User: Which surface of the target does this minibinder cover? The target is the antitoxin Xre/MbcA/ParS-like toxin-binding domain-containing protein from Tsukamurella.

Target: MSDQQQADLDLVLARAAEIWAPAVIQDWLTGSNSYLGGARPIDVLRLRGPEEVLAALEAARAGVIG

Starting binder: MTKEEKAKIAIELIDELIEEIPDSEDFYEHKDEVIEAYNSDASGEDFDQLLRDIFFYLFSYEGEISEELRKLLYDAYEKIKN

Predicted starting complex, target first:
């Protein structure tokens, strides 16, 4: 994992910890996410960086379904 | 677990949340979304994704609800996610 990928992960984890317990964060990162078109947030984070993942996180926080 | 069984679990949980936080418009909206998706031709996979999305929103209330309801939330999630 590159230094940038680790920094991106740390940012996402910090923001997710504001709303969820660690086990919930793990399940969220590793499962299908509809805001991301069915992709897993952890994969999008690795391949495209944190911006879309942070947006998906805010959608989940706001109760945006679908 | 069947789509019907999952829908009943989700609706019952959301009803409990409404009892503890009755002024949340989002809980009513999400209950309606479960009912509508259950009554539609949505695939089991699409229905599962809807429930997953709803549960992550509900987990954001973990610190605002009673411990008893929090346990029900986690138990319901574990049943539904398979």
């Amino acid at each position: 994992m590159s230094d940038q990928q680790q920094a991106d992960l740390d940012l996402v984890l910090a923001r997710a910890a504001e709303i969820w317990a660690p086990a919930v964060i793990q399940d969220w990162l590793t499962g299908s996410n509809s805001y991301l078109g069915g992709a897993r947030p952890i994969d999008v984070l690795r391949l495209r960086g944190p911006e879309e993942v942070l947006a998906a996180l805010e959608a989940a926080r706001a109760g945006v379904i679908g | 677990m069947t789509k019907e069984e999952k829908a009943k679990i989700a609706i019952e949980l959301i009803d409990e949340l409404i009892e503890e936080i009755p002024d949340s418009e989002d809980f009513y909206e999400h209950k309606d979304e479960v009912i509508e998706a259950y009554n539609s031709d949505a695939s089991g996979e699409d229905f599962d994704q809807l429930l997953r999305d709803i549960f992550f929103y509900l987990f954001s209330y973990e610190g605002e609800i009673s411990e008893e309801l929090r346990k029900l939330l986690y138990d319901a999630y574990e049943k539904i996610k398979n």

Advisor: It covers a helical patch around target Val24, Asp27 and Trp28, the neighbouring loops bearing Trp20, Ser32 and Ser34, and the stretch from Arg61 to Ile65. Binder helix 3 makes most contacts, flanked by helices 2 and 4. All structures and binding effects here are computed, not measured. Mutations are always in the binder, and each variant is compared with its parent, the best design so far.

User: Binder Glu33 grazes target Ile65, Arg52 hydrogen-bonds to the target's Asp27 and Ser32 backbone, and Asp53 to target Ser34. Does p.Glu33His + p.Arg52Tyr + p.Asp53Thr strengthen predicted binding?

Advisor: No, predicted binding weakens sharply, and no reliable pose emerges. Losing those hydrogen bonds may contribute, but no mutation is isolated.

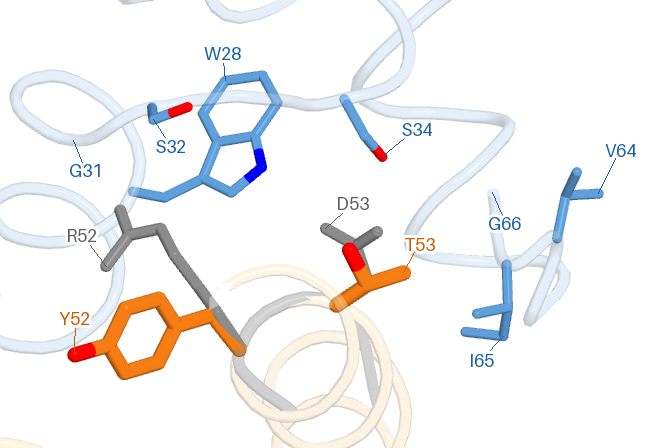
Mutations p.Asp53Thr + p.Arg52Tyr, overlaid on the parent's pose near target Gly31, Ser32 and Ser34, with old side chains gray, new ones orange and target residues blue. Throughout, dashed lines are the polar contacts of just the one model drawn; the description keeps to bonds found in a majority of the models.

User: Binder Leu50 rests on target Ile65, Tyr74 on target Val24, and Arg52 bonds to the target backbone. How does binding shift with p.Leu50Pro + p.Arg52Gln + p.Tyr74Phe?

Advisor: Far downward, in the prediction. The binder moves: Pro50 has no lasting contact, Gln52 meets target Gln5 and Gln6, and Phe74 meets target Pro22 and Ile25. Proline may distort helix 3, though it isn't tested alone.

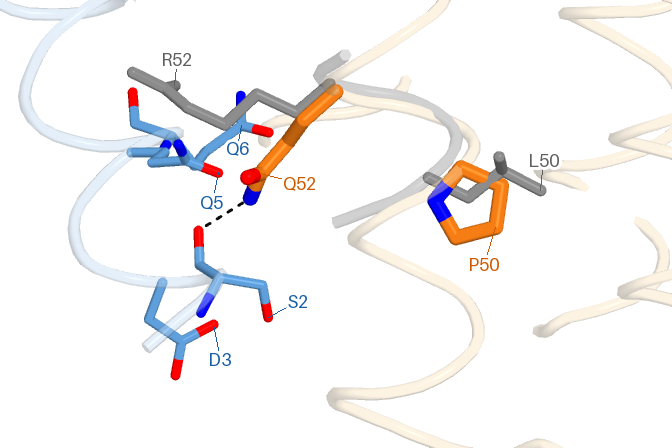
Mutations p.Arg52Gln + p.Leu50Pro near target Gln5 and Gln6, with the parent overlaid on the new pose.

User: Binder His30 contacts target Ile65, Tyr57 covers target Arg61 through Gly63, and Tyr77 hydrogen-bonds to target Asp27. Is p.His30Thr + p.Tyr57Glu + p.Tyr77Arg likely to strengthen binding?

Advisor: No, it probably weakens it greatly, and the pose becomes uncertain. The new charges look complementary to the target's, but may not make up for the lost rings.

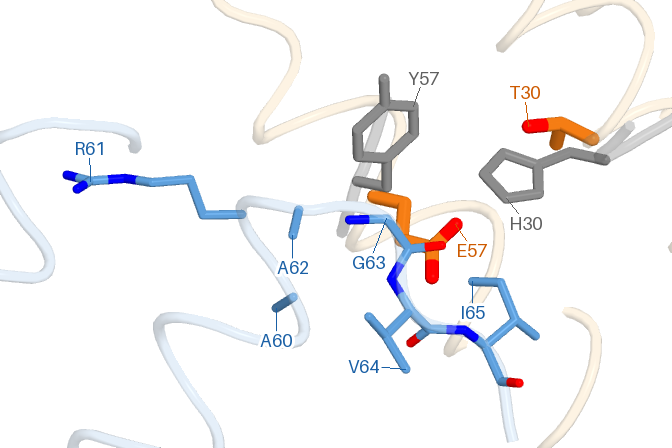
Mutations p.Tyr57Glu + p.His30Thr, overlaid on the parent's pose near target Arg61, Gly63 and Ile65.

User: Binder Ser60 just brushes target Ile19 and Trp20. Tell me what p.Ser60Gly does to affinity.

Advisor: It raises predicted affinity, so this variant becomes the parent. Gly60 brushes the same residues, so the contacts don't explain the gain.

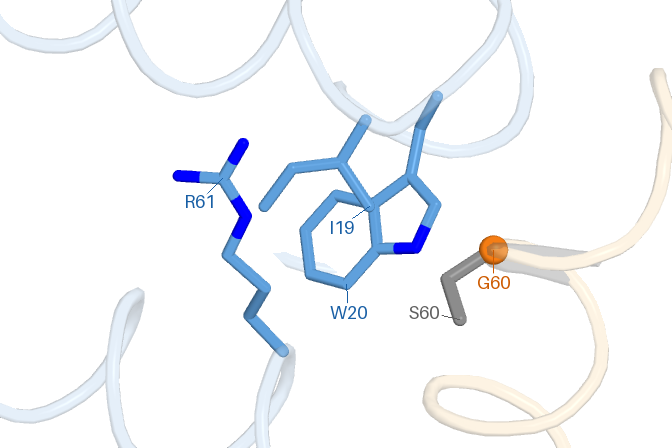
Mutation p.Ser60Gly beside target Ile19 and Trp20.

User: Binder Phe59 lies against target Val24. Does p.Phe59Leu give stronger predicted binding than the parent?

Advisor: No, much weaker binding is predicted. Leu59 still reaches Val24, but binder Gln49 loses its hydrogen bonds and packing with target Ser32. The ring may help seat all of helix 3.

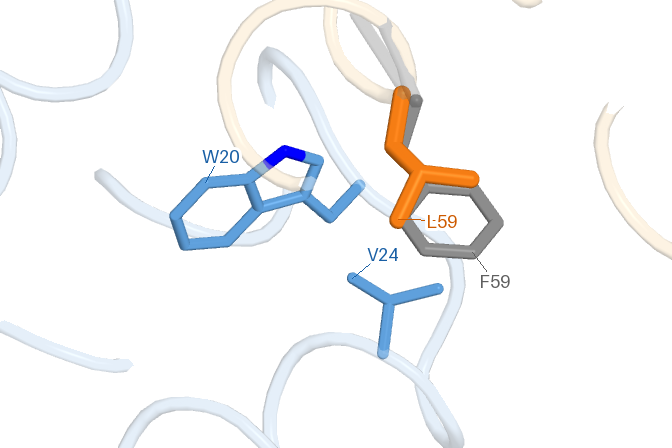
Mutation p.Phe59Leu beside target Trp20 and Val24.

User: Binder Ile21, in a loop, makes no lasting target contact. How does binding shift, if at all, with p.Ile21Leu?

Advisor: Predicted binding hardly shifts, and the parent stays. Leu21 is also off the interface, which probably makes the swap tolerable, although binder Gln49 stops packing against target Ser34.

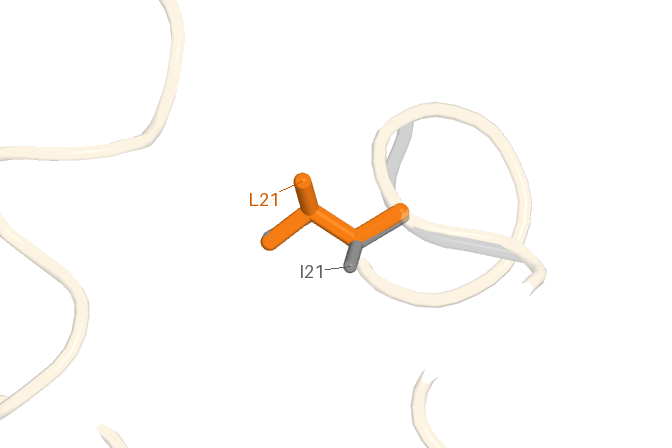
Mutation p.Ile21Leu, with no target residue near enough to draw.

User: Binder Phe56 nestles among target Trp20, Val24, Asp27 and Trp28, Arg52 bonds to the target backbone, and Glu33 grazes target Ile65. Is p.Glu33Tyr + p.Arg52Thr + p.Phe56Met likely to strengthen binding?

Advisor: No, a large loss is predicted. Tyr33 packs against Ile65 and binder His30 gains a hydrogen bond to target Gly63, but Thr52 loses steady contact, Met56 misses Asp27, and binder Asp53 leaves Ile65. The central losses plausibly outweigh the peripheral gains.

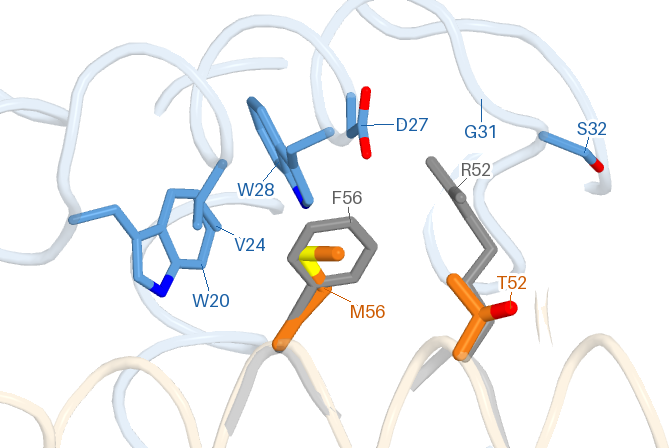
Mutations p.Phe56Met + p.Arg52Thr near target Trp20, Asp27, Trp28 and Ser32.

User: Binder Asp53 bonds to target Ser34, Tyr57 covers target Arg61 through Gly63, and Gly60 brushes target Ile19 and Trp20. What does p.Asp53Ser + p.Tyr57Phe + p.Gly60Ser do to affinity?

Advisor: It lowers predicted affinity. Ser53 only skims Ser34, Phe57 misses Arg61, and Ser60 touches what glycine did. Binder Gln49 also loses contacts with target Ser32 and Ser34. Weaker polar anchoring may contribute, alongside the loss of serine-free position 60's earlier advantage.

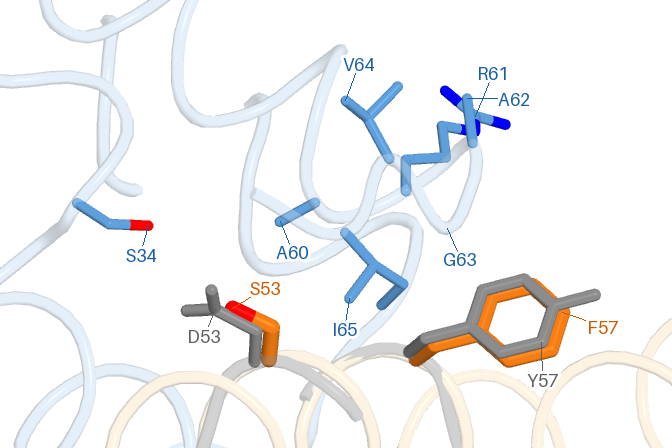
Mutations p.Tyr57Phe + p.Asp53Ser near target Ser34, Arg61 and Ile65.

User: Binder Leu17 and Asp26 have no lasting target contact, while Gly60 brushes target Ile19 and Trp20. Does p.Leu17Met + p.Asp26Ile + p.Gly60Ser improve predicted binding?

Advisor: Yes, stronger binding is predicted, and this becomes the parent, with serine restored at 60. Met17 stays off the target, Ile26 lightly touches target Ala62 and Gly63, and Ser60 keeps its slight contacts. Binder His30 gains a hydrogen bond to the Gly63 backbone, while Asp53 leaves target Ile65. Isoleucine may suit this nonpolar edge better than aspartate, but no single mutation can be credited.

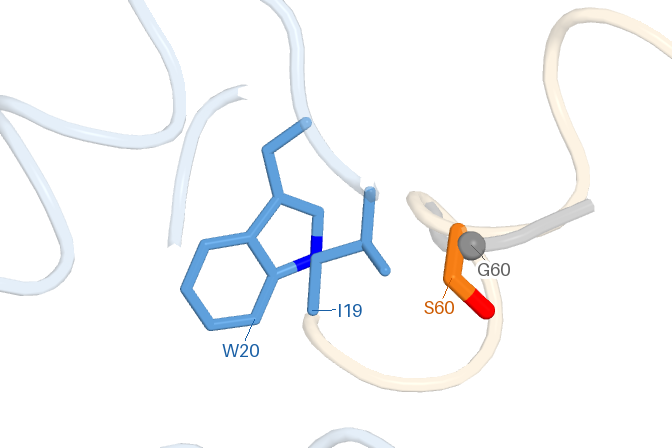
Mutation p.Gly60Ser beside target Ile19 and Trp20.

User: In this parent, binder Phe59 still lies against target Val24. Can you tell me how binding shifts with p.Phe59Leu here?

Advisor: Steeply downward, as modelled, with no dependable pose. Leucine fares badly in both parents, suggesting that hydrophobicity without the ring's size and shape is insufficient.

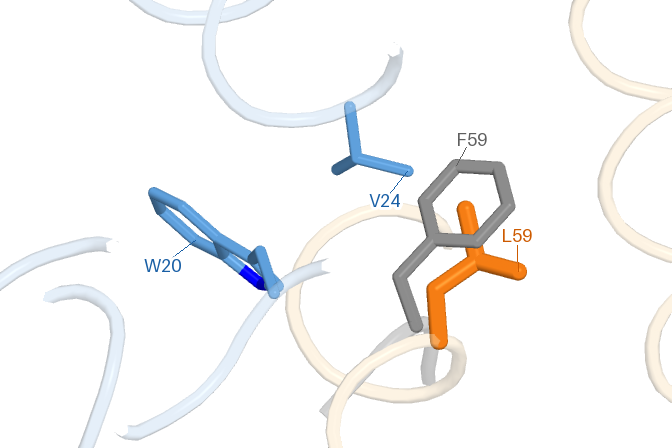
Mutation p.Phe59Leu, overlaid on the parent's pose near target Trp20 and Val24.

User: Binder Phe56 contacts target Trp20, Val24, Asp27 and Trp28. Is p.Phe56Leu likely to strengthen binding?

Advisor: No, it probably weakens it. Leu56 keeps the backbone hydrogen bond to Trp20 and packs against both tryptophans, but loses Val24 and Asp27. The smaller side chain seems to underfill the site.

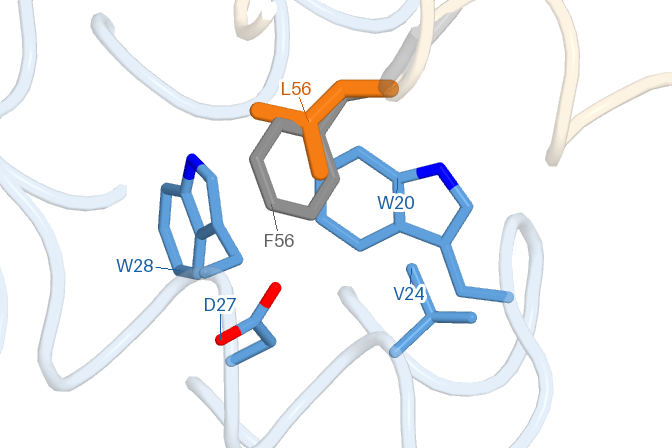
Mutation p.Phe56Leu among target Trp20, Val24, Asp27 and Trp28.

User: Binder Glu33 now packs against target Ile65, Phe56 against the target tryptophans, and Phe59 against target Val24. Tell me what p.Glu33Met + p.Phe56Met + p.Phe59Ala does to affinity.

Advisor: It lowers predicted affinity drastically, leaving no trustworthy pose. Removing both rings probably hollows out the hydrophobic centre of the interface, though each mutation's share is unknown.

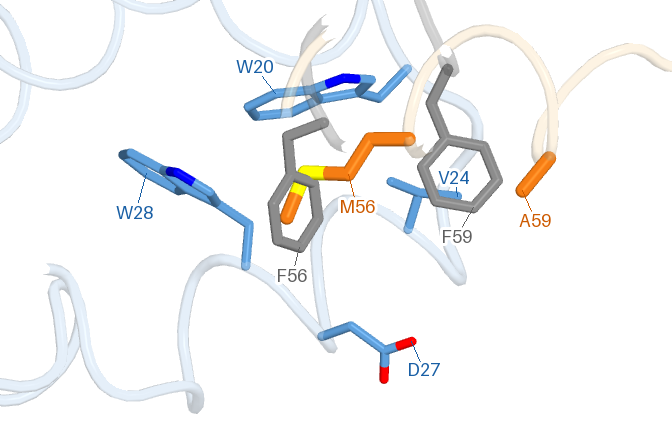
Mutations p.Phe56Met + p.Phe59Ala near target Trp20, Val24 and Trp28.

User: Binder Tyr77 hydrogen-bonds to target Asp27 and packs against it. Does p.Tyr77Lys bring stronger predicted binding?

Advisor: No, predicted binding falls sharply, and the binder cannot be placed reliably. Lysine could pair with aspartate in principle, but tyrosine's rigid ring and positioned hydroxyl seem to matter more than opposite charge.

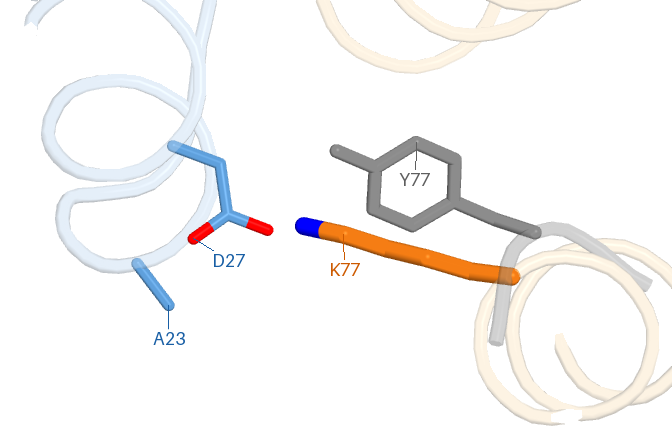
Mutation p.Tyr77Lys, overlaid on the parent's pose near target Ala23 and Asp27.

User: Binder Tyr57 covers target Arg61, Ala62 and Gly63. Which way, if any, does binding shift with p.Tyr57Phe?

Advisor: Downward, by prediction. Phe57 keeps Ala62 and Gly63 but misses Arg61, while binder Asp53 regains target Ile65. Only a hydroxyl is removed, so its reach or polarity presumably helps here.

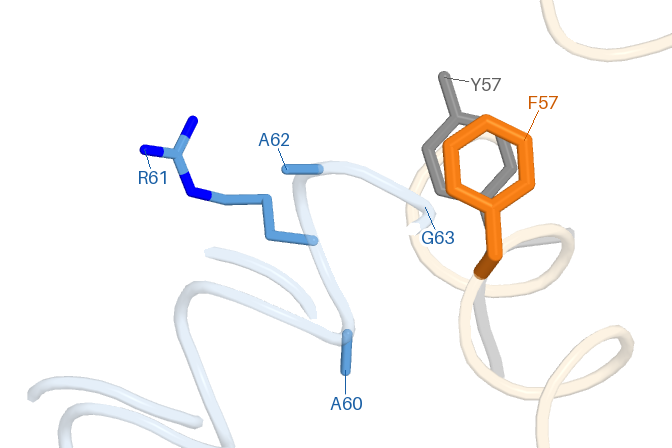
Mutation p.Tyr57Phe beside target Arg61, Ala62 and Gly63.

User: Binder Ile11 has no lasting target contact, Tyr57 covers target Arg61 through Gly63, and Phe59 meets target Val24. Is p.Ile11Val + p.Tyr57Phe + p.Phe59Leu likely to strengthen binding?

Advisor: No, it probably weakens it severely. Val11 stays off the target, Leu59 keeps Val24, and Phe57 even retains Arg61, so the contacts don't explain the drop. It does agree with the separate results at 57 and 59.

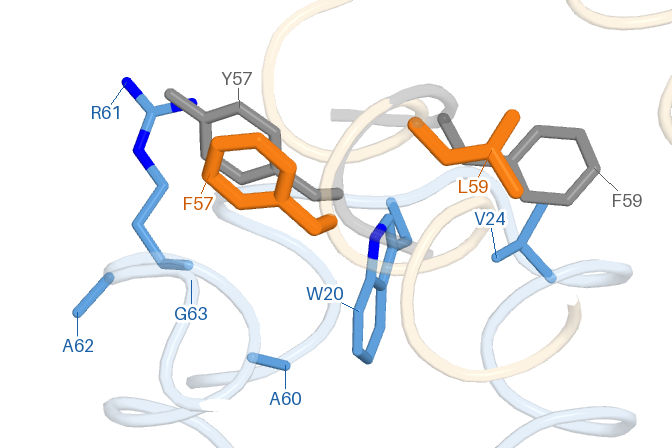
Mutations p.Tyr57Phe + p.Phe59Leu near target Val24, Arg61 and Ala62.

User: Binder Ile26 skims target Ala62 and Gly63, Asp53 bonds to target Ser34, and Tyr77 to target Asp27. What does p.Ile26Ala + p.Asp53Lys + p.Tyr77His do to affinity?

Advisor: It greatly lowers predicted affinity, and no credible pose remains. Lysine cannot accept a hydrogen bond as aspartate does, and histidine is shorter than tyrosine, but these are only possible causes.

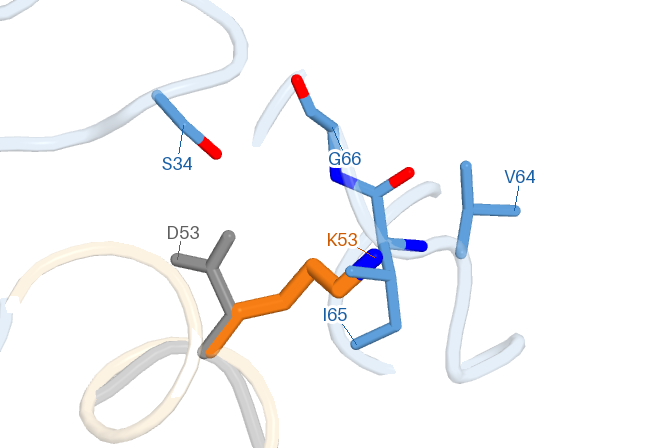
Mutation p.Asp53Lys, overlaid on the parent's pose near target Ser34 and Ile65.

User: Which design comes out best, and what does this target want?

Advisor: The best carries p.Leu17Met + p.Asp26Ile relative to the start. It has a confidently modelled interface and stronger predicted binding.

Final binder: MTKEEKAKIAIELIDEMIEEIPDSEIFYEHKDEVIEAYNSDASGEDFDQLLRDIFFYLFSYEGEISEELRKLLYDAYEKIKN

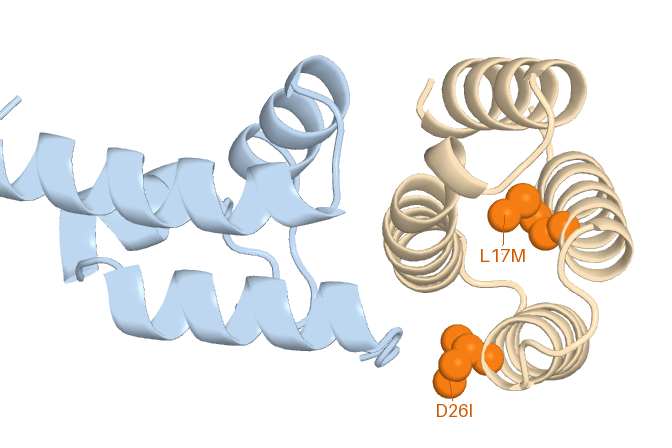
The whole final complex, with the target pale blue, the binder pale orange and side chains differing from the start as orange spheres.

The predictions favor an aromatic core on the binder: Phe56 against target Trp20 and Trp28, Phe59 on target Val24, Tyr57 along target Arg61 through Gly63, and Tyr77 hydrogen-bonded to target Asp27. Single mutations support each of these.

Less directly, they favor keeping the binder's polar anchors: Gln49 at target Ser32, Arg52 at the target's Asp27 and Ser32 backbone, and Asp53 at target Ser34. Untested individually, binder Lys81 forms a salt bridge with target Asp27, Tyr74 flanks target Val24, and His30, Glu33 and Leu50 surround target Ile65.

Predicted gains come with changes outside that core, at binder position 60 or at 17, 26 and 60 together. The predictions argue against shrinking the core rings, removing the hydroxyl at 57, trading Tyr77 for a positive charge, and, more tentatively, putting proline in helix 3.